# Editing a nanobody against a bacterial HIT domain-containing protein

The target, a bacterial HIT domain-containing protein: MEKDNDCLYCQRNELQKSLMIEVCDLSASALFLFKEQSHPGRCVVAYKDHVNELFELSVEDRNAFMSDVCQVASAIKKAFGATKINYGAYSDKLAHLHFHIVPKYKNEFEFGGVFEMNPQKIFLSEDAYAEVISKIKANL

The starting nanobody, numbered sequentially: QVQLVESGGGLVQPGRSLRLSCAASGYTISGATNAWYRQAPGKQRELVASIFPGGITNYADSVKGRFTISRDNGKNTVYLQMNSLKPEDTAVYYCNVGRRKYWGQGTQVTVSS

Structure prediction before any mutation:
Amino acid sequence: MEKDNDCLYCQRNELQKSLMIEVCDLSASALFLFKEQSHPGRCVVAYKDHVNELFELSVEDRNAFMSDVCQVASAIKKAFGATKINYGAYSDKLAHLHFHIVPKYKNEFEFGGVFEMNPQKIFLSEDAYAEVISKIKANL
Amino acid sequence: QVQLVESGGGLVQPGRSLRLSCAASGYTISGATNAWYRQAPGKQRELVASIFPGGITNYADSVKGRFTISRDNGKNTVYLQMNSLKPEDTAVYYCNVGRRKYWGQGTQVTVSS
Repeated sequence: MEKDNDCLYCQRNELQKSLMIEVCDLSASALFLFKEQSHPGRCVVAYKDHVNELFELSVEDRNAFMSDVCQVASAIKKAFGATKINYGAYSDKLAHLHFHIVPKYKNEFEFGGVFEMNPQKIFLSEDAYAEVISKIKANL
Repeated sequence: QVQLVESGGGLVQPGRSLRLSCAASGYTISGATNAWYRQAPGKQRELVASIFPGGITNYADSVKGRFTISRDNGKNTVYLQMNSLKPEDTAVYYCNVGRRKYWGQGTQVTVSS
């Protein structure tokens, strides 16, 4: 397994904890709740090892990772009634292979457009984060 | 055309309760995030409470335990129940739907002896 000392996903360091909350491990990845919740239920799914590009994975490993992505997307859609899920793997600054899984709701913020990486500063109480996580896990 | 009409504001004594309503037309609230914001004179508008798709609620620390956000999908209306009101709760309260997309004109809440 490949790890990188400067990677927040590999180290699960204070920077990682400032941006997201650890939810659980999946078959081939780790699931995080993004702390900024302008899109309620927005998560990050990060591959278990430090891999830079999706194409570096074998067919089998890539299928396992994308199965995890699909599982999370389905759970979020069910938990929150999202109209659509947006998927983004934007790794210019954080090379470790990950997807943002962004639920969008008809007639709400950014529906019909491209989601921002750090849109508005909407943060939840600790109790609300716990409830969001519980609803997602219940539908995994 | 989306319209949000707030009502239920007024002048009340500390420790009393008020219930704010926000009736929406031209927009279905049930699948959306609904929120209440407030703005006191000379201060920035601040989030008071949100209710998310799926029914999860979120509150500012200053109102937690005293205020309750709810909605009635049949009436397409969002509520804010405000208990144990304090002078610090004095502000114009704004209904918001669609993550800051649509705003009402506001209703004044004044908590004073």

All structures and binding effects here were computed, not measured.

## Step 1: Y27Q, A32N and P53E

In the nanobody's CDR1, Y27 hydrogen-bonded to the backbone of target N107 and A32 touched target E108; in CDR2, P53 rested against target Y105. Relative to the starting design, these replacements made the predicted interaction weaker. No reliable pose emerged, so the cause stayed unclear.

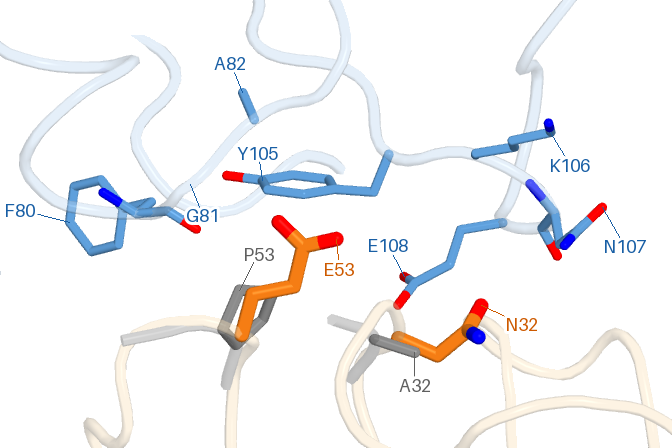
P53E and A32N overlaid on the earlier pose, with old side chains gray, new ones orange and target residues, including Y105 and E108, blue. The close-ups each come from a single predicted structure, whose polar contacts are dashed; a bond that most other predictions lack is treated as absent in the text.

## Step 2: I56F, R99Y and K101N

I56 in CDR2 nestled among target F80, A128, E131, V132 and K135. In CDR3, R99 contacted target S38 and F109, while K101 had no steady partner. The trio appeared to compromise predicted binding. The variant could not be placed confidently, though the added rings may have crowded the interface.

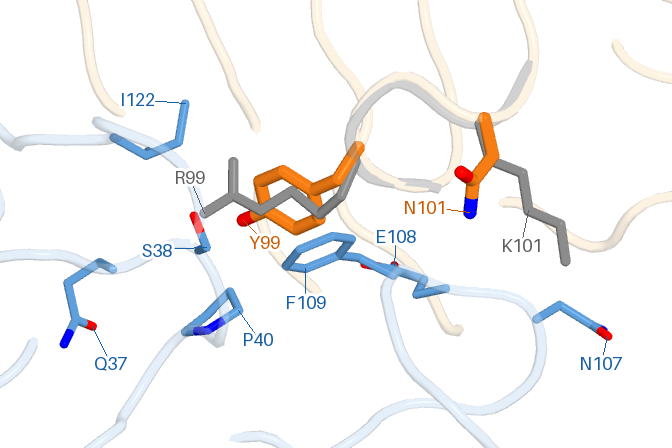
R99Y and K101N overlaid on the earlier pose, near target S38, N107 and F109.

## Step 3: R99N

R99, which hydrogen-bonded to the backbone of target S38, was replaced alone. Predicted affinity showed a large improvement over the start, and this variant became the current lead.

N99 kept that bond and lay against target E108 and F109. Binder R100 gained a hydrogen bond to target S38 and binder P53 reached target F80, although some contacts with target E108 and K135 were lost. A compact polar side chain probably suited this spot better than long, charged arginine.

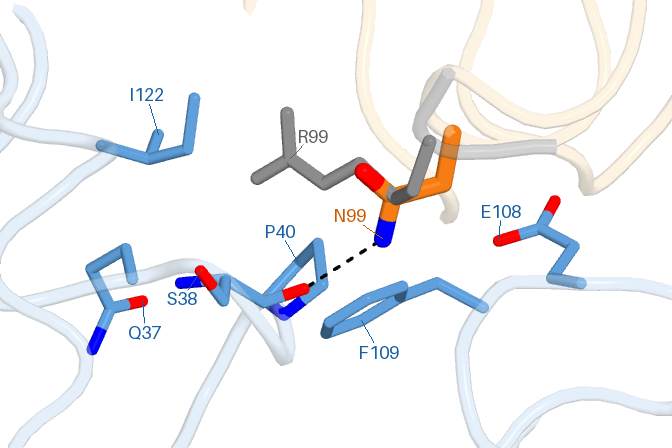
R99N beside target S38, E108 and F109.

## Step 4: T33Q, G54E and R100Y

T33 in CDR1 hydrogen-bonded through its backbone to target E108, G54 in CDR2 grazed target A79, F80 and K135, and R100 contacted target S38 and I122. Against the current lead, the replacements made the modelled interaction far weaker. Without a dependable pose, none could be singled out.

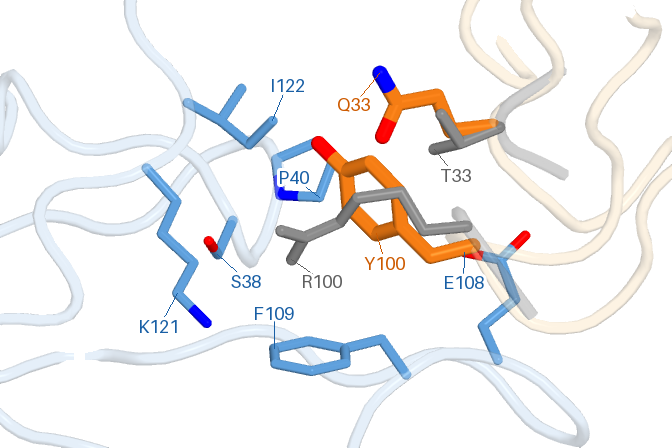
R100Y and T33Q overlaid on the earlier pose, near target S38, E108 and I122.

## Step 5: A32G, G54A and T57K

These residues only brushed the target: A32 at E108, G54 around F80, and CDR2's T57 at A128 and E131. The set appeared to boost predicted binding and was carried forward.

A54 now pressed against target F80 and K135, and binder R100 reached target Q120, while G32 and K57 stayed peripheral. Alanine's methyl plausibly filled a small gap, but its contribution was not isolated.

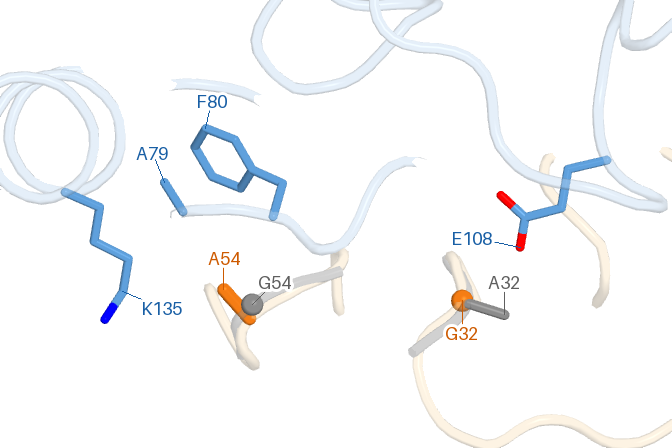
G54A and A32G with target F80, K135 and E108.

## Step 6: T33H, I56K and N99L

T33 bonded to target E108, I56 occupied the patch around target V132, and N99 bonded to target S38. Computed affinity declined steeply from the current lead. No trustworthy pose resulted, but lysine may have brought charge into a largely nonpolar contact, and leucine's side chain cannot hydrogen-bond.

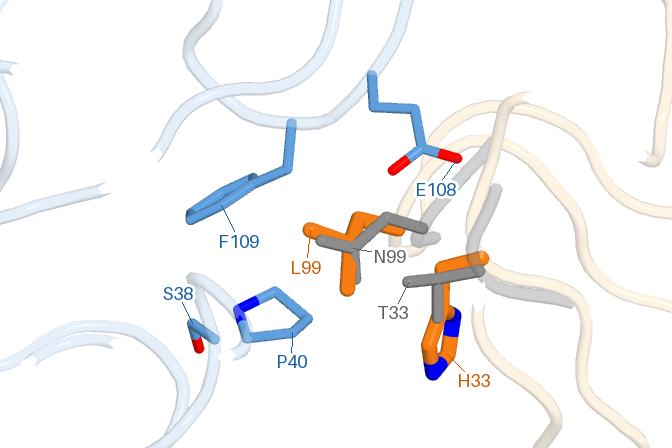
N99L and T33H overlaid on the earlier pose, near target S38 and E108.

## Step 7: P53F

P53 sat against target P40, F80 and Y105. Compared with the current lead, phenylalanine made the predicted interaction much weaker. F53 touched target F80 and G81 instead. Its bulky, rigid ring probably fitted this part of the surface poorly.

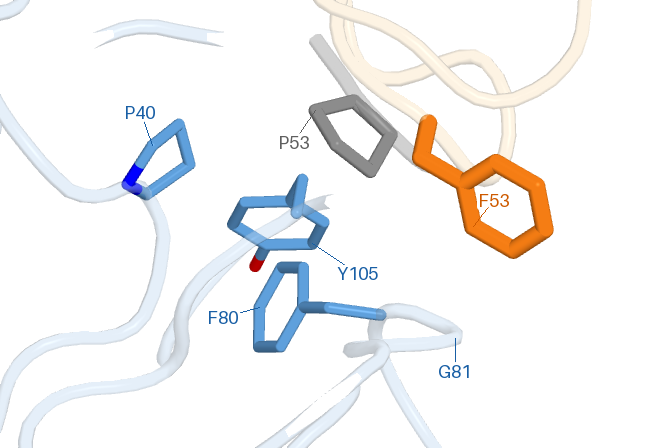
P53F among target P40, F80, G81 and Y105.

## Step 8: T33E

T33 held target E108 through a backbone hydrogen bond. Glutamate appeared to compromise modelled binding. E33 lost the bond and merely skimmed target E108 and I122, while binder Y27 shifted from target N107 to E108. Repulsion between the neighboring glutamates was a likely cause.

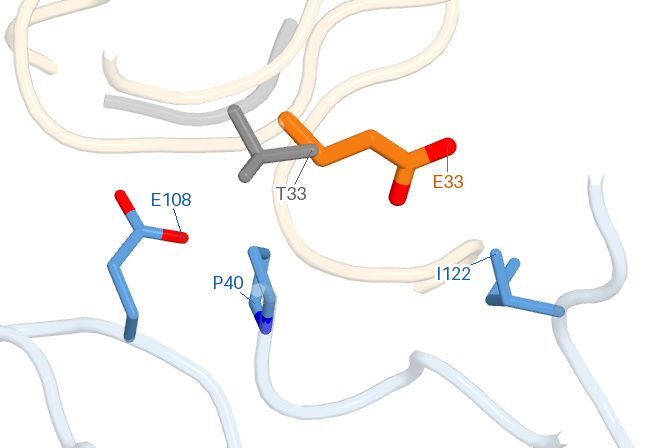
T33E near target P40, E108 and I122.

## Step 9: Y27V, P53M and K101R

Y27 bonded to target N107, which binder K101 only grazed, and P53 touched target P40, F80 and Y105. Predicted affinity showed no real departure from the current lead, which stayed.

V27 lost contact, M53 kept proline's partners, and R101 hydrogen-bonded to the backbone of target N107. Gains and losses may have cancelled.

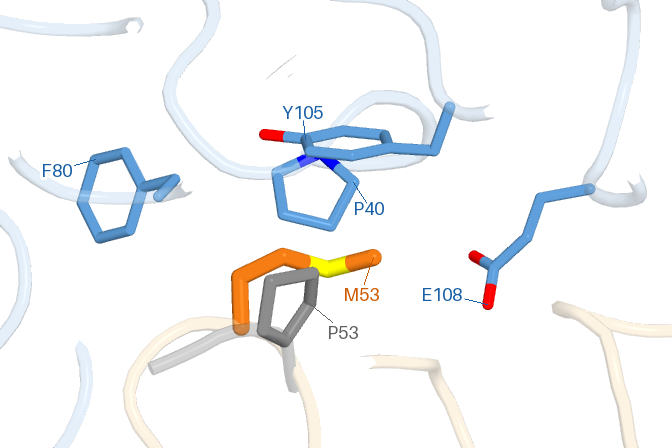
P53M against target P40, F80 and Y105.

## Step 10: I29V and P53K

I29 in CDR1 had no lasting contact, while P53 still lay against target P40, F80 and Y105. Relative to the current lead, the pair made the predicted interaction stronger, and both were kept.

V29 stayed uninvolved, while K53 traded proline's contacts for packing and a hydrogen bond at the backbone of target G81. Flexible lysine reaching a polar partner may have outweighed losses elsewhere, including binder Y27's bond to target N107, though neither replacement was tested alone.

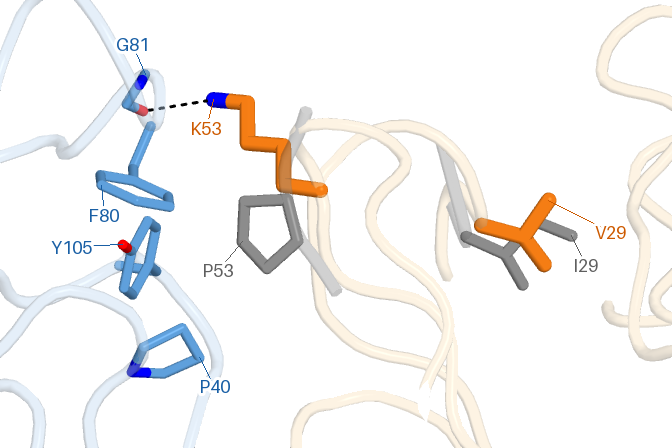
P53K and I29V, with target F80, G81 and Y105.

## Step 11: K53L and N99H

K53 and N99 bonded to the target backbone at G81 and S38, respectively. Replacing them appeared to compromise predicted binding severely. L53 gave up its bond and touched target Y105, whereas H99 bonded to target Q37, S38 and E108. The lost lysine bond or histidine's bulk might have outweighed those additions.

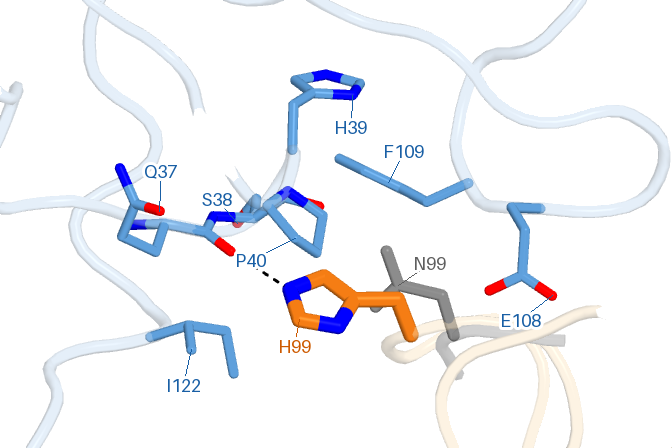
N99H among target Q37, S38, P40 and E108.

## Step 12: A54L and Y102L

A54 fitted against target F80 and K135, and Y102 in CDR3 skimmed target N107. Computed affinity fell far below the current lead's. L54 retained only target F80, and L102 had no stable partner. Leucine may have been too large for alanine's niche.

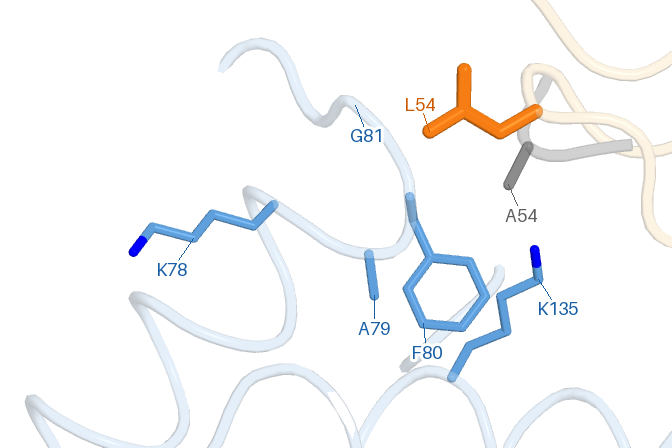
A54L beside target F80 and K135.

## Step 13: I56L and N58F

In CDR2, I56 touched the target helix at A128, E131 and V132, while N58 met target L124 and A128 and bonded to the S125 backbone. Against the current lead, the pair made the modelled interaction far weaker. The pose was uncertain, but phenylalanine could not supply asparagine's hydrogen bond, and leucine's different branching may have fitted less well.

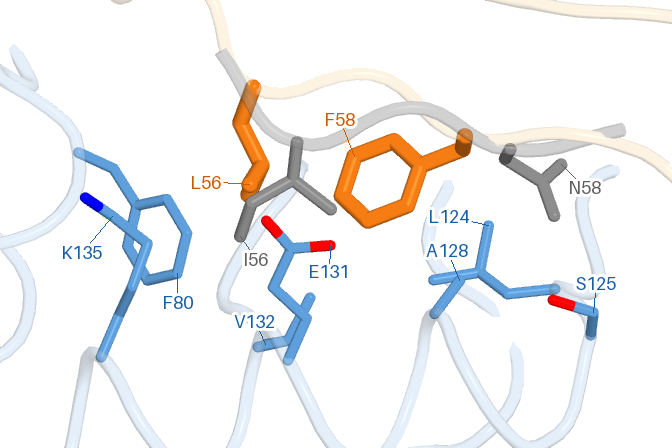
I56L and N58F near target S125, A128 and V132.

## Step 14: Y27W

Y27 now hydrogen-bonded to target E108. Tryptophan appeared neutral for predicted binding and was not adopted. W27 leaned on target N107 and E108, so its broader ring perhaps compensated for the missing bond.

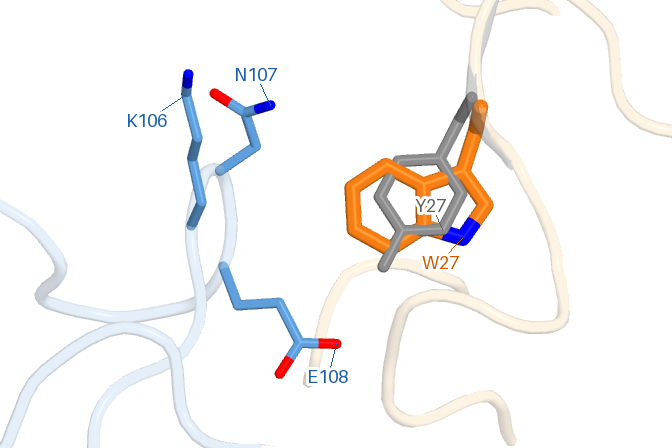
Y27W beside target N107 and E108.

## Step 15: K57M and G98R

K57 grazed target A128, and G98 in CDR3 made a backbone-to-backbone hydrogen bond with target F109. Predicted affinity dropped sharply from the current lead.

M57 remained marginal. R98 touched target N107 and E108 but lost the backbone bond, and binder R100 and K101 also shed contacts. A side chain at 98 probably pushed the backbones apart.

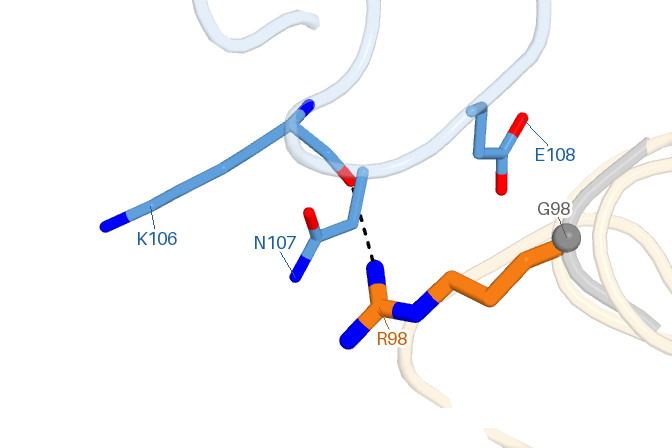
G98R near target K106, N107 and E108.

## Step 16: A54G, G98A and Y102A

A54 met target F80 and K135, G98 paired with target F109, and Y102 brushed target N107. Together, the replacements appeared to undermine computed binding greatly.

G54 lost alanine's packing, A102 made no steady contact, and A98 touched target E108 without the F109 bond. Binder K53 also released target G81. Even a methyl at 98 may have been too much, though the effects could not be separated.

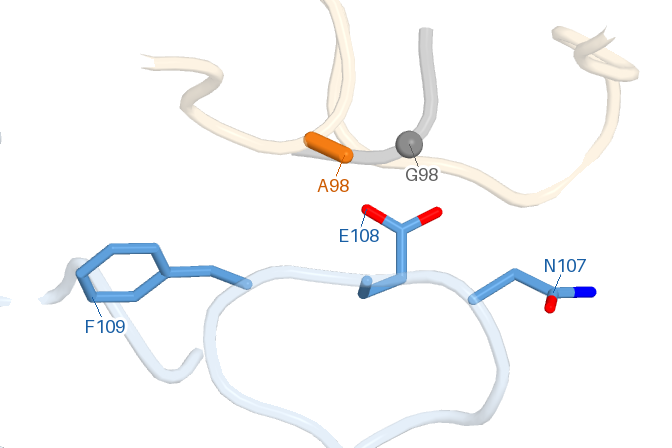
G98A beside target E108 and F109.

## Step 17: T33S, F52Y and G98R

T33 and G98 bonded through their backbones to target E108 and F109, while F52 in CDR2 rested on target P40 and L124. Expected affinity showed a large decline from the current lead. No reliable pose was found; arginine may again have disrupted the backbone pairing, and tyrosine's hydroxyl may have suited the nonpolar patch poorly.

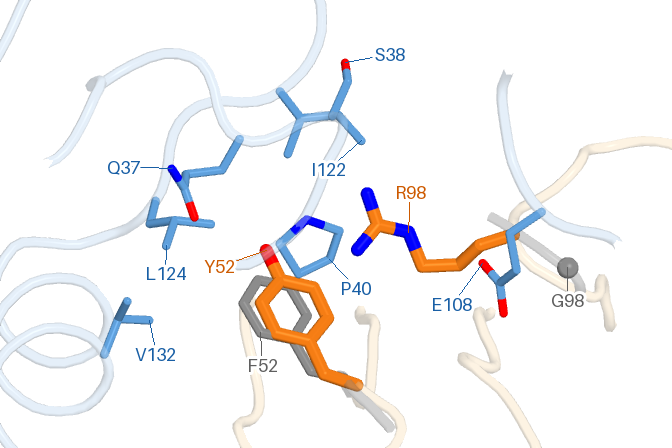
F52Y and G98R with target P40, E108 and L124.

## The final design: I29V, A32G, P53K, G54A, T57K and R99N

The best design came from step 10. It had a confidently modelled interface and was predicted to bind far better than the start.

Its sequence: QVQLVESGGGLVQPGRSLRLSCAASGYTVSGGTNAWYRQAPGKQRELVASIFKAGIKNYADSVKGRFTISRDNGKNTVYLQMNSLKPEDTAVYYCNVGNRKYWGQGTQVTVSS

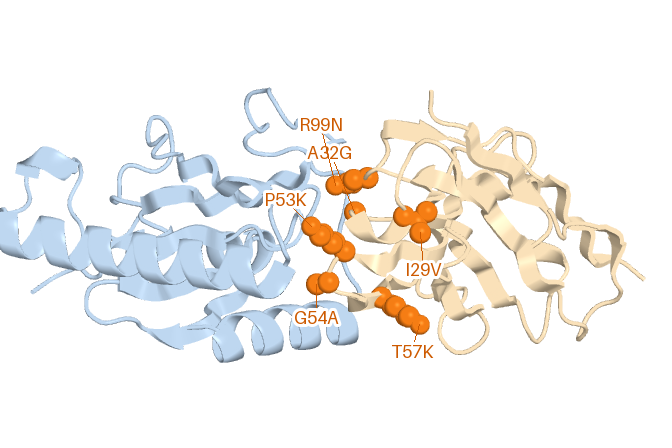
The final complex, with the target pale blue, the binder pale orange and changed side chains as orange spheres.

## What this target wants from a binder

In CDR3, the predictions favored glycine at 98, paired with the backbone of target F109, and compact, polar asparagine at 99, bonded to target S38 with support from binder R100. R99N was the only gain traced to a single replacement.

In CDR2, they favored a flexible lysine at 53 reaching target G81 and a small alanine at 54 against target F80, although both arrived with other changes. The best design also kept nonpolar F52 on target P40 and L124, branched I56 on the helix, and polar N58 at target S125. Elsewhere, binder T33 bonded to target E108, framework K64 formed a salt bridge with target D127, and position 27 tolerated change.

The predictions argued most directly against phenylalanine at binder position 53 and glutamate at 33. More tentatively, since the evidence came from combined replacements, they discouraged any side chain at 98, bulk at 54 or 99, and changes to I56 or N58.